Designing an antibody Fv against a bacterial DUF3850 protein

How does an antibody hold a surface where oily and charged side chains lie side by side? Our target, a bacterial DUF3850 domain-containing protein, offers leucine, isoleucine and aromatic rings among acids and bases. A binder has to cover the former without stranding the latter away from water.

The target sequence is MKTHDLKIASQHFAPVYVGVKTAELRKNDRDYQVGDLLKLREFSDGEYTGHFVIREVTHVTDVGFVAEGYVLLSMIPMNLLEAA

The starting Fv is VH: QVQLQQSDAELVKPGASVKISCKASGYNFTLFDMHWVKQKPEQGLEWIGYIVPSNGETKYNEKFKGKATLTADKSSSTAYMQLNSLTSEDSAVYFCKMEQVLYWGQGTTLTVSS VL: DIVMTQSQKFMSTSLGNRVSVTCKASQNAIPFWAWFQQKPGQSPKTLIYSENYRFSGVPDRFTGSGSGTDFTLTINNVQSEDLAEYFCQQSYGQPHTFGGGTKLEIK

All structures and binding effects here are computer predictions, not measurements. Binder residues are marked HC (heavy chain) or LC (light chain), and unmarked residues are the target's. Numbering runs sequentially along each chain.

HC Tyr103, in CDR-H3, has no lasting contact with the target. Does HC Tyr103 to Ile tighten or loosen the modelled complex? It loosens it, so the starting design remains the running best. Isoleucine makes no steady contact either, and the interface does not explain the loss.

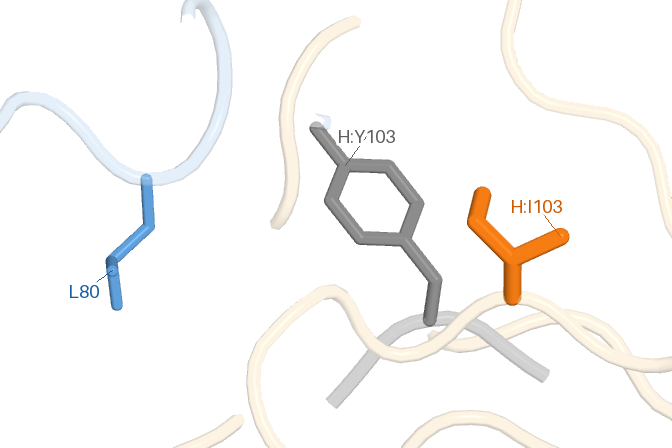
HC Tyr103 to Ile with Leu80, showing the old side chain in gray, the new in orange and the target in blue. Throughout, dashed lines are the polar contacts of just the one model drawn; some don't hold up in repeat predictions, and the text doesn't count them.

HC Gly26, in CDR-H1, grazes Ala84. What does HC Gly26 to Met do to predicted binding? Very little, and glycine stays. Methionine only brushes Ala83 and Ala84, probably burying too little surface to matter.

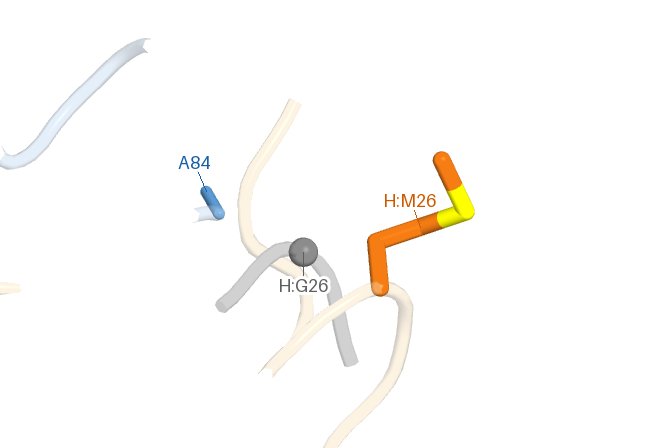
HC Gly26 to Met, with Ala84.

HC Tyr27 skims Leu80 and Ala84, HC Asp33 forms a salt bridge with Lys39 and rests on Phe52, and LC Pro31 lies against Tyr17. Should we expect better or worse binding from HC Tyr27 to Glu, HC Asp33 to Trp and LC Pro31 to Ile together? Far worse, and none is kept. The variant cannot be placed reliably on the target. Losing the salt bridge may contribute, but this step isolates no single change.

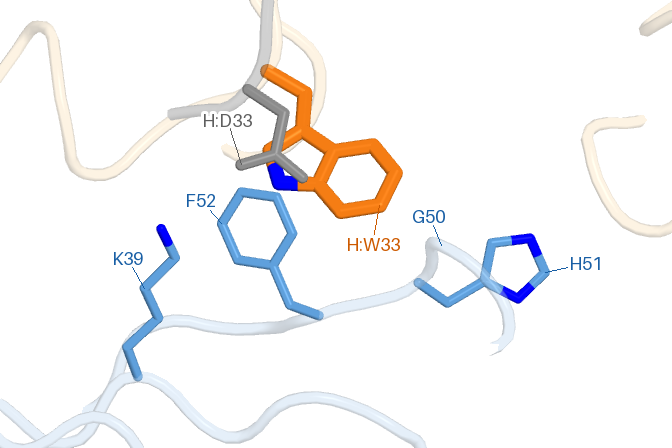
HC Asp33 to Trp, with Lys39, His51 and Phe52.

HC Glu57, in CDR-H2, pairs with Arg41. Does HC Glu57 to Tyr strengthen or weaken the predicted complex? It weakens it, and glutamate stays. Tyrosine settles against Tyr48, HC Asp33 and HC Val52 take up Arg41, and HC Phe32 and HC Asp33 come off Phe52. The new contacts apparently do not repay the lost ones.

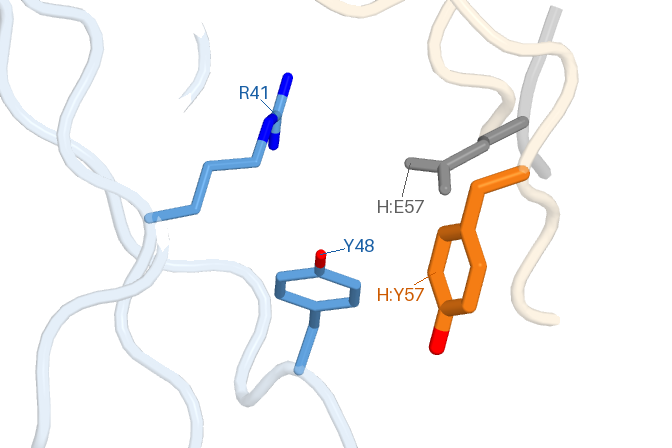
HC Glu57 to Tyr, with Arg41 and Tyr48.

LC Gln94, in CDR-L3, hydrogen-bonds to the backbone of Thr49. Where does LC Gln94 to Phe land relative to the running best? Above it in the prediction, so it becomes the running best. The ring lies against Thr49, and covering this loop may be worth more than a hydrogen bond that water can also supply.

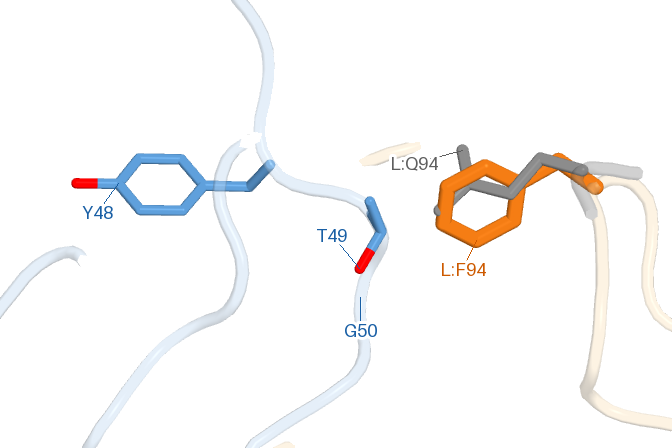
LC Gln94 to Phe, with Tyr48, Thr49 and Gly50.

HC Leu31 nestles among Thr3, Leu37 and Ile54, with a backbone hydrogen bond to Lys39. HC Glu57 meets Arg41 and Tyr48, and LC Phe94 covers Thr49. Do HC Leu31 to Lys, HC Glu57 to Lys and LC Phe94 to Val tighten or loosen the modelled complex? They loosen it greatly and are dropped. No trustworthy arrangement emerges. Positive charges near Lys39 and Arg41 are plausible culprits, though the effects cannot be separated.

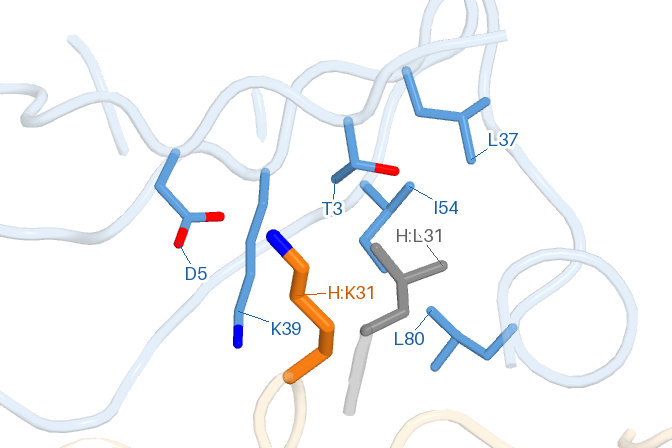
HC Leu31 to Lys, with Thr3, Leu37, Lys39 and Ile54.

LC Ser56, in CDR-L2, has no steady partner. What does LC Ser56 to Arg mean for binding? Predicted binding is about the same, so serine stays. Arginine reaches Leu81, but a new contact need not be a useful one.

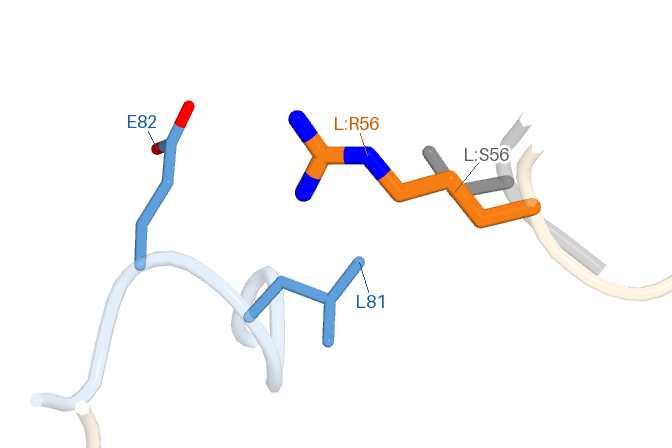
LC Ser56 to Arg, with Leu81 and Glu82.

HC Gln100, in CDR-H3, leans on Phe52 and hydrogen-bonds to its backbone. Would HC Gln100 to Pro bind better or worse? Neither, by prediction, and glutamine is retained. Proline keeps the Phe52 contact without the hydrogen bond, while HC Phe32 slips off Ile54. That bond seems to contribute little on balance.

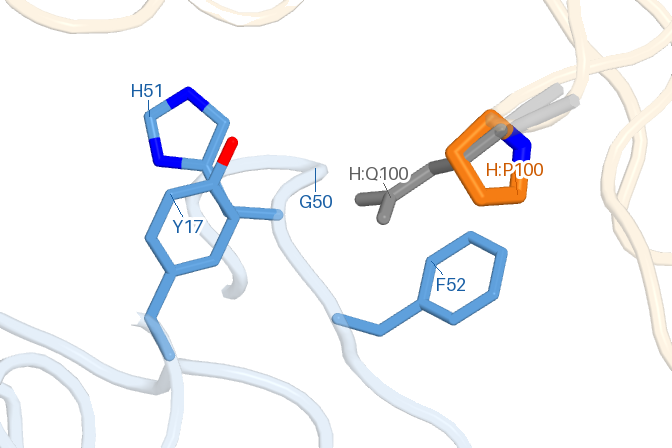
HC Gln100 to Pro, with Tyr17, His51 and Phe52.

Recall HC Leu31, among Thr3, Leu37 and Ile54. Does HC Leu31 to Asn strengthen or weaken the complex? The computed complex weakens, so leucine stays. Asparagine keeps the backbone bond to Lys39 and hydrogen-bonds to Thr3, but gives up Leu37 and Ile54. HC Val101 also loses Leu81, and LC Tyr92 its backbone bond to His51. Since the two side chains are similar in size, this patch probably prefers a nonpolar partner.

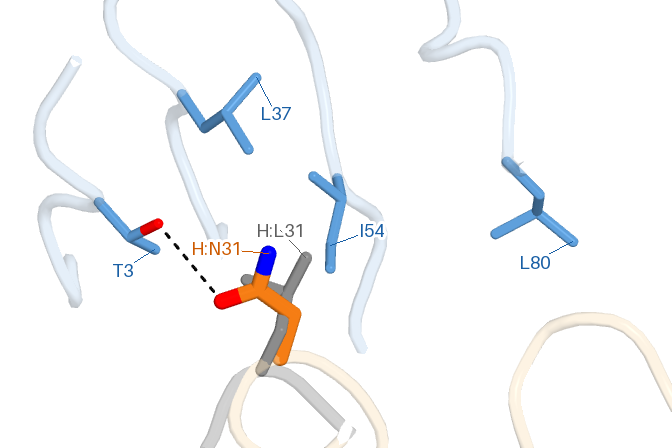
HC Leu31 to Asn, with Thr3, Leu37 and Ile54.

In CDR-H2, HC Val52 grazes Lys39 and Arg41, HC Asn55 just reaches Arg41, and HC Glu57 pairs with Arg41 while touching Tyr48. Where do HC Val52 to Thr, HC Asn55 to Asp and HC Glu57 to Tyr put the design? Above the running best in predicted binding, and all three are carried forward.

Threonine lies against Arg41 and hydrogen-bonds to it, aspartate forms a salt bridge with it despite nearby Asp5, and tyrosine rests on Tyr48. HC Ser54 gains a hydrogen bond to Asp5. The same tyrosine hurt on its own, so perhaps its neighbours now relieve it of satisfying Arg41. The credit belongs to the combination.

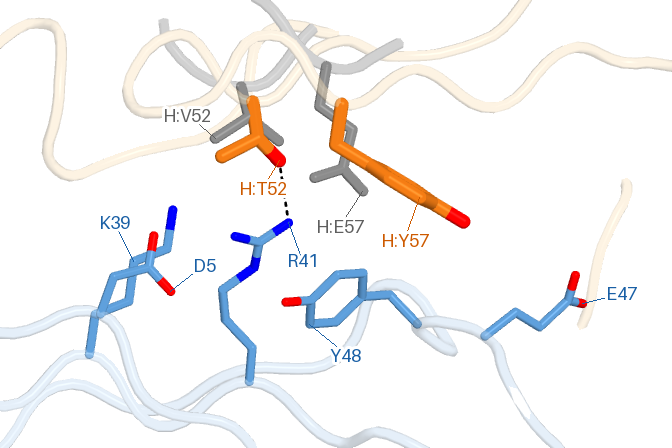
HC Glu57 to Tyr and HC Val52 to Thr, with Asp5, Arg41 and Tyr48.

HC Phe32, in CDR-H1, sits against Phe52, Ile54 and Leu80. Does HC Phe32 to Tyr tighten or loosen the modelled complex? Neither, and phenylalanine stays. Tyrosine keeps Phe52 and Ile54 but loses Leu80, while HC Val2 picks up Leu81. The shared ring probably does the work.

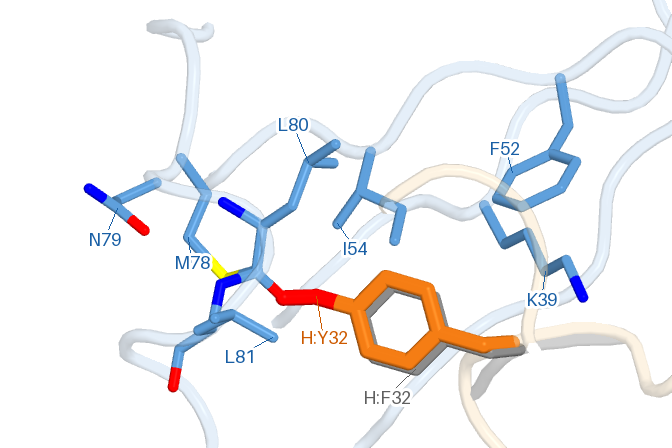
HC Phe32 to Tyr, with Phe52, Ile54, Leu80 and Leu81.

HC Val101, in CDR-H3, touches Leu81. What follows from HC Val101 to Ser? Predicted binding hardly moves, and valine stays. Serine only skims Leu80, which suggests that the Leu81 contact is dispensable.

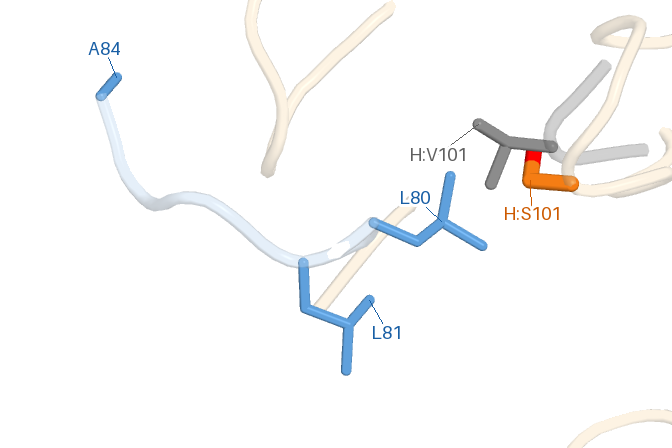
HC Val101 to Ser, with Leu80, Leu81 and Ala84.

HC Glu99 brushes Phe52, while HC Phe32 and HC Val101 hold the nonpolar contacts just described. Would combining HC Phe32 to Tyr, HC Glu99 to Thr and HC Val101 to Ser give better or worse binding? The prediction is about the same, and none is adopted. Tyrosine meets Phe52, Ile54 and Leu80, serine has no steady partner, and threonine settles on Phe52 as HC Asp33 leaves it. Small gains and losses may cancel.

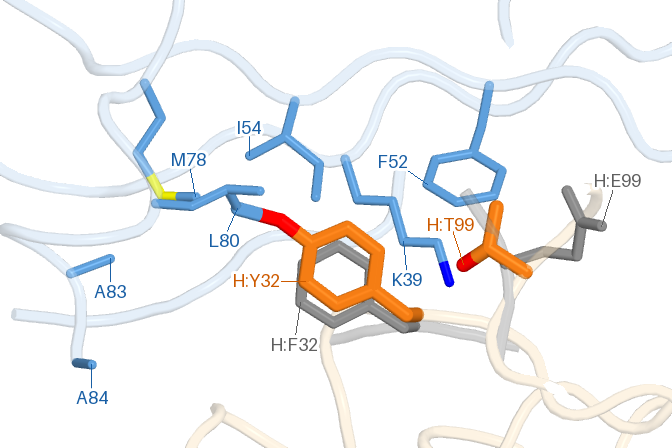
HC Phe32 to Tyr and HC Glu99 to Thr, with Phe52, Ile54 and Leu80.

LC Ser56 still has no lasting contact. Does LC Ser56 to Leu strengthen or weaken the predicted complex? It does neither, and serine remains. Leucine reaches Leu81 as arginine did, so this spot seems to offer little to either chemistry.

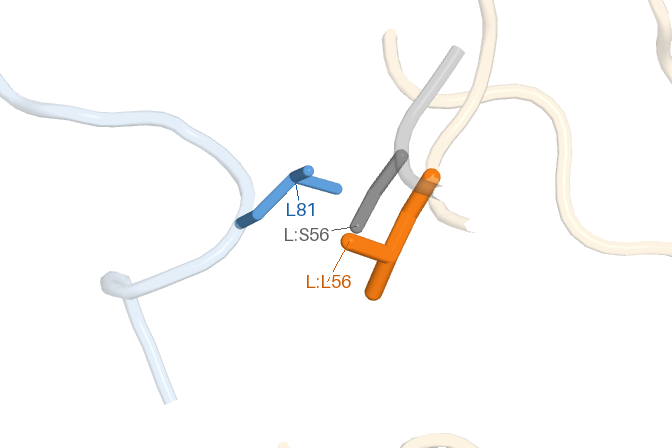
LC Ser56 to Leu, with Leu81.

HC Tyr50 covers Gly50, HC Ser54 hydrogen-bonds to Asp5, and HC Tyr57 lies on Tyr48. Where do HC Tyr50 to Phe, HC Ser54 to Val and HC Tyr57 to Ile land? Far below the running best in the prediction, so they are discarded. Phenylalanine and isoleucine keep the old partners, but valine merely grazes Asp5 and Arg41. The lost hydrogen bond may matter, as may the missing hydroxyl or ring at the other two positions.

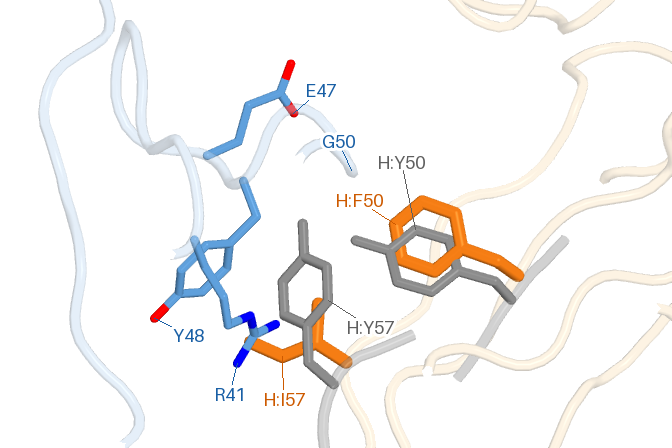
HC Tyr57 to Ile and HC Tyr50 to Phe, with Tyr48 and Gly50.

HC Asp33 engages Lys39 and Phe52, HC Thr52 holds Arg41, and LC Phe32 rests against Tyr17 and His51. Do HC Asp33 to Arg, HC Thr52 to Gly and LC Phe32 to Leu tighten or loosen the modelled complex? They loosen it sharply, and the running best stands. The binding geometry is too uncertain to read. Reversing the charge opposite Lys39 is a reasonable suspect, but any of the three could contribute.

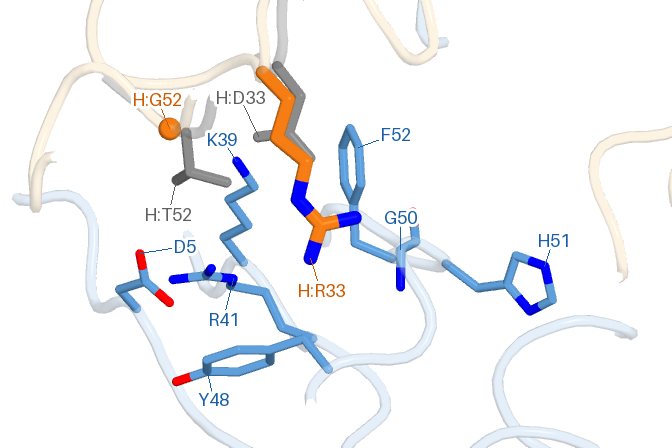
HC Asp33 to Arg and HC Thr52 to Gly, overlaid on the earlier design's pose, with Lys39, Arg41 and Phe52.

HC Asp55 pairs with Arg41 but sits near the like charge of Asp5. What does HC Asp55 to Tyr do to binding? Predicted binding becomes far weaker, and aspartate stays. Tyrosine hydrogen-bonds to Tyr48 instead, while HC Thr52 loses its bond to Arg41, HC Asp33 its bridge to Lys39, and HC Tyr50 its contact with Gly50. The small acid appears to steady a whole network, outweighing any repulsion from Asp5.

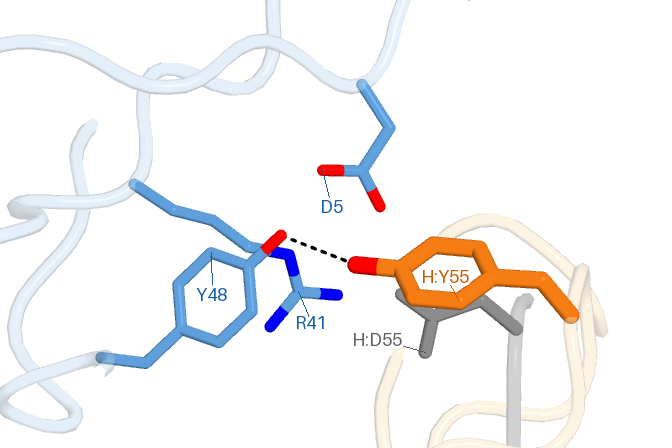
HC Asp55 to Tyr, with Asp5, Arg41 and Tyr48.

The best design overall carries LC Gln94 to Phe, HC Val52 to Thr, HC Asn55 to Asp and HC Glu57 to Tyr. It is predicted to bind far better than the start, with a confidently modelled interface.

Its sequence is VH: QVQLQQSDAELVKPGASVKISCKASGYNFTLFDMHWVKQKPEQGLEWIGYITPSDGYTKYNEKFKGKATLTADKSSSTAYMQLNSLTSEDSAVYFCKMEQVLYWGQGTTLTVSS VL: DIVMTQSQKFMSTSLGNRVSVTCKASQNAIPFWAWFQQKPGQSPKTLIYSENYRFSGVPDRFTGSGSGTDFTLTINNVQSEDLAEYFCQQSYGFPHTFGGGTKLEIK

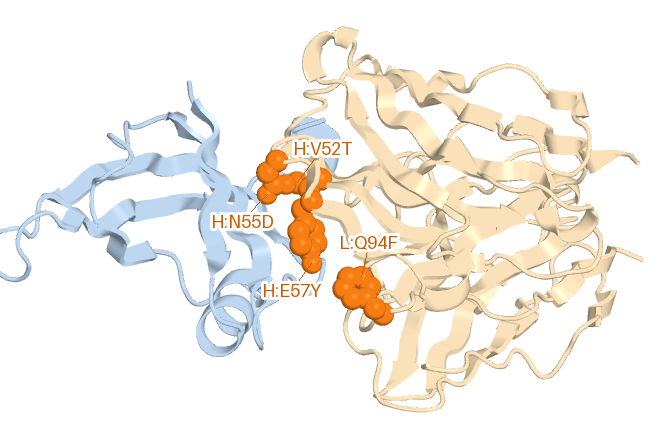
The final complex, with the target pale blue, the binder pale orange and the changed side chains as orange spheres.

So what does this target want? On its nonpolar strand surface, the predictions favor leucine at HC 31 against Leu37 and Ile54, and accept either phenylalanine or tyrosine at HC 32 against Phe52. Along its loop they favor phenylalanine at LC 94 over Thr49, and tyrosine at HC 57 on Tyr48 when HC Thr52 and HC Asp55 accompany it. For its charges they favor an acid at HC 55 facing Arg41. An acid at HC 33 for Lys39, and small hydroxyl side chains at HC 52 and HC 54 for Arg41 and Asp5, also look useful, though these were only changed in groups.

The predictions give little reward for reaching toward Leu81 or Ala84. They argue against positive charges facing Lys39 and Arg41, a polar side chain at HC 31 and a bulky ring at HC 55. They also favor keeping HC Tyr103, even though it has no steady contact with the target.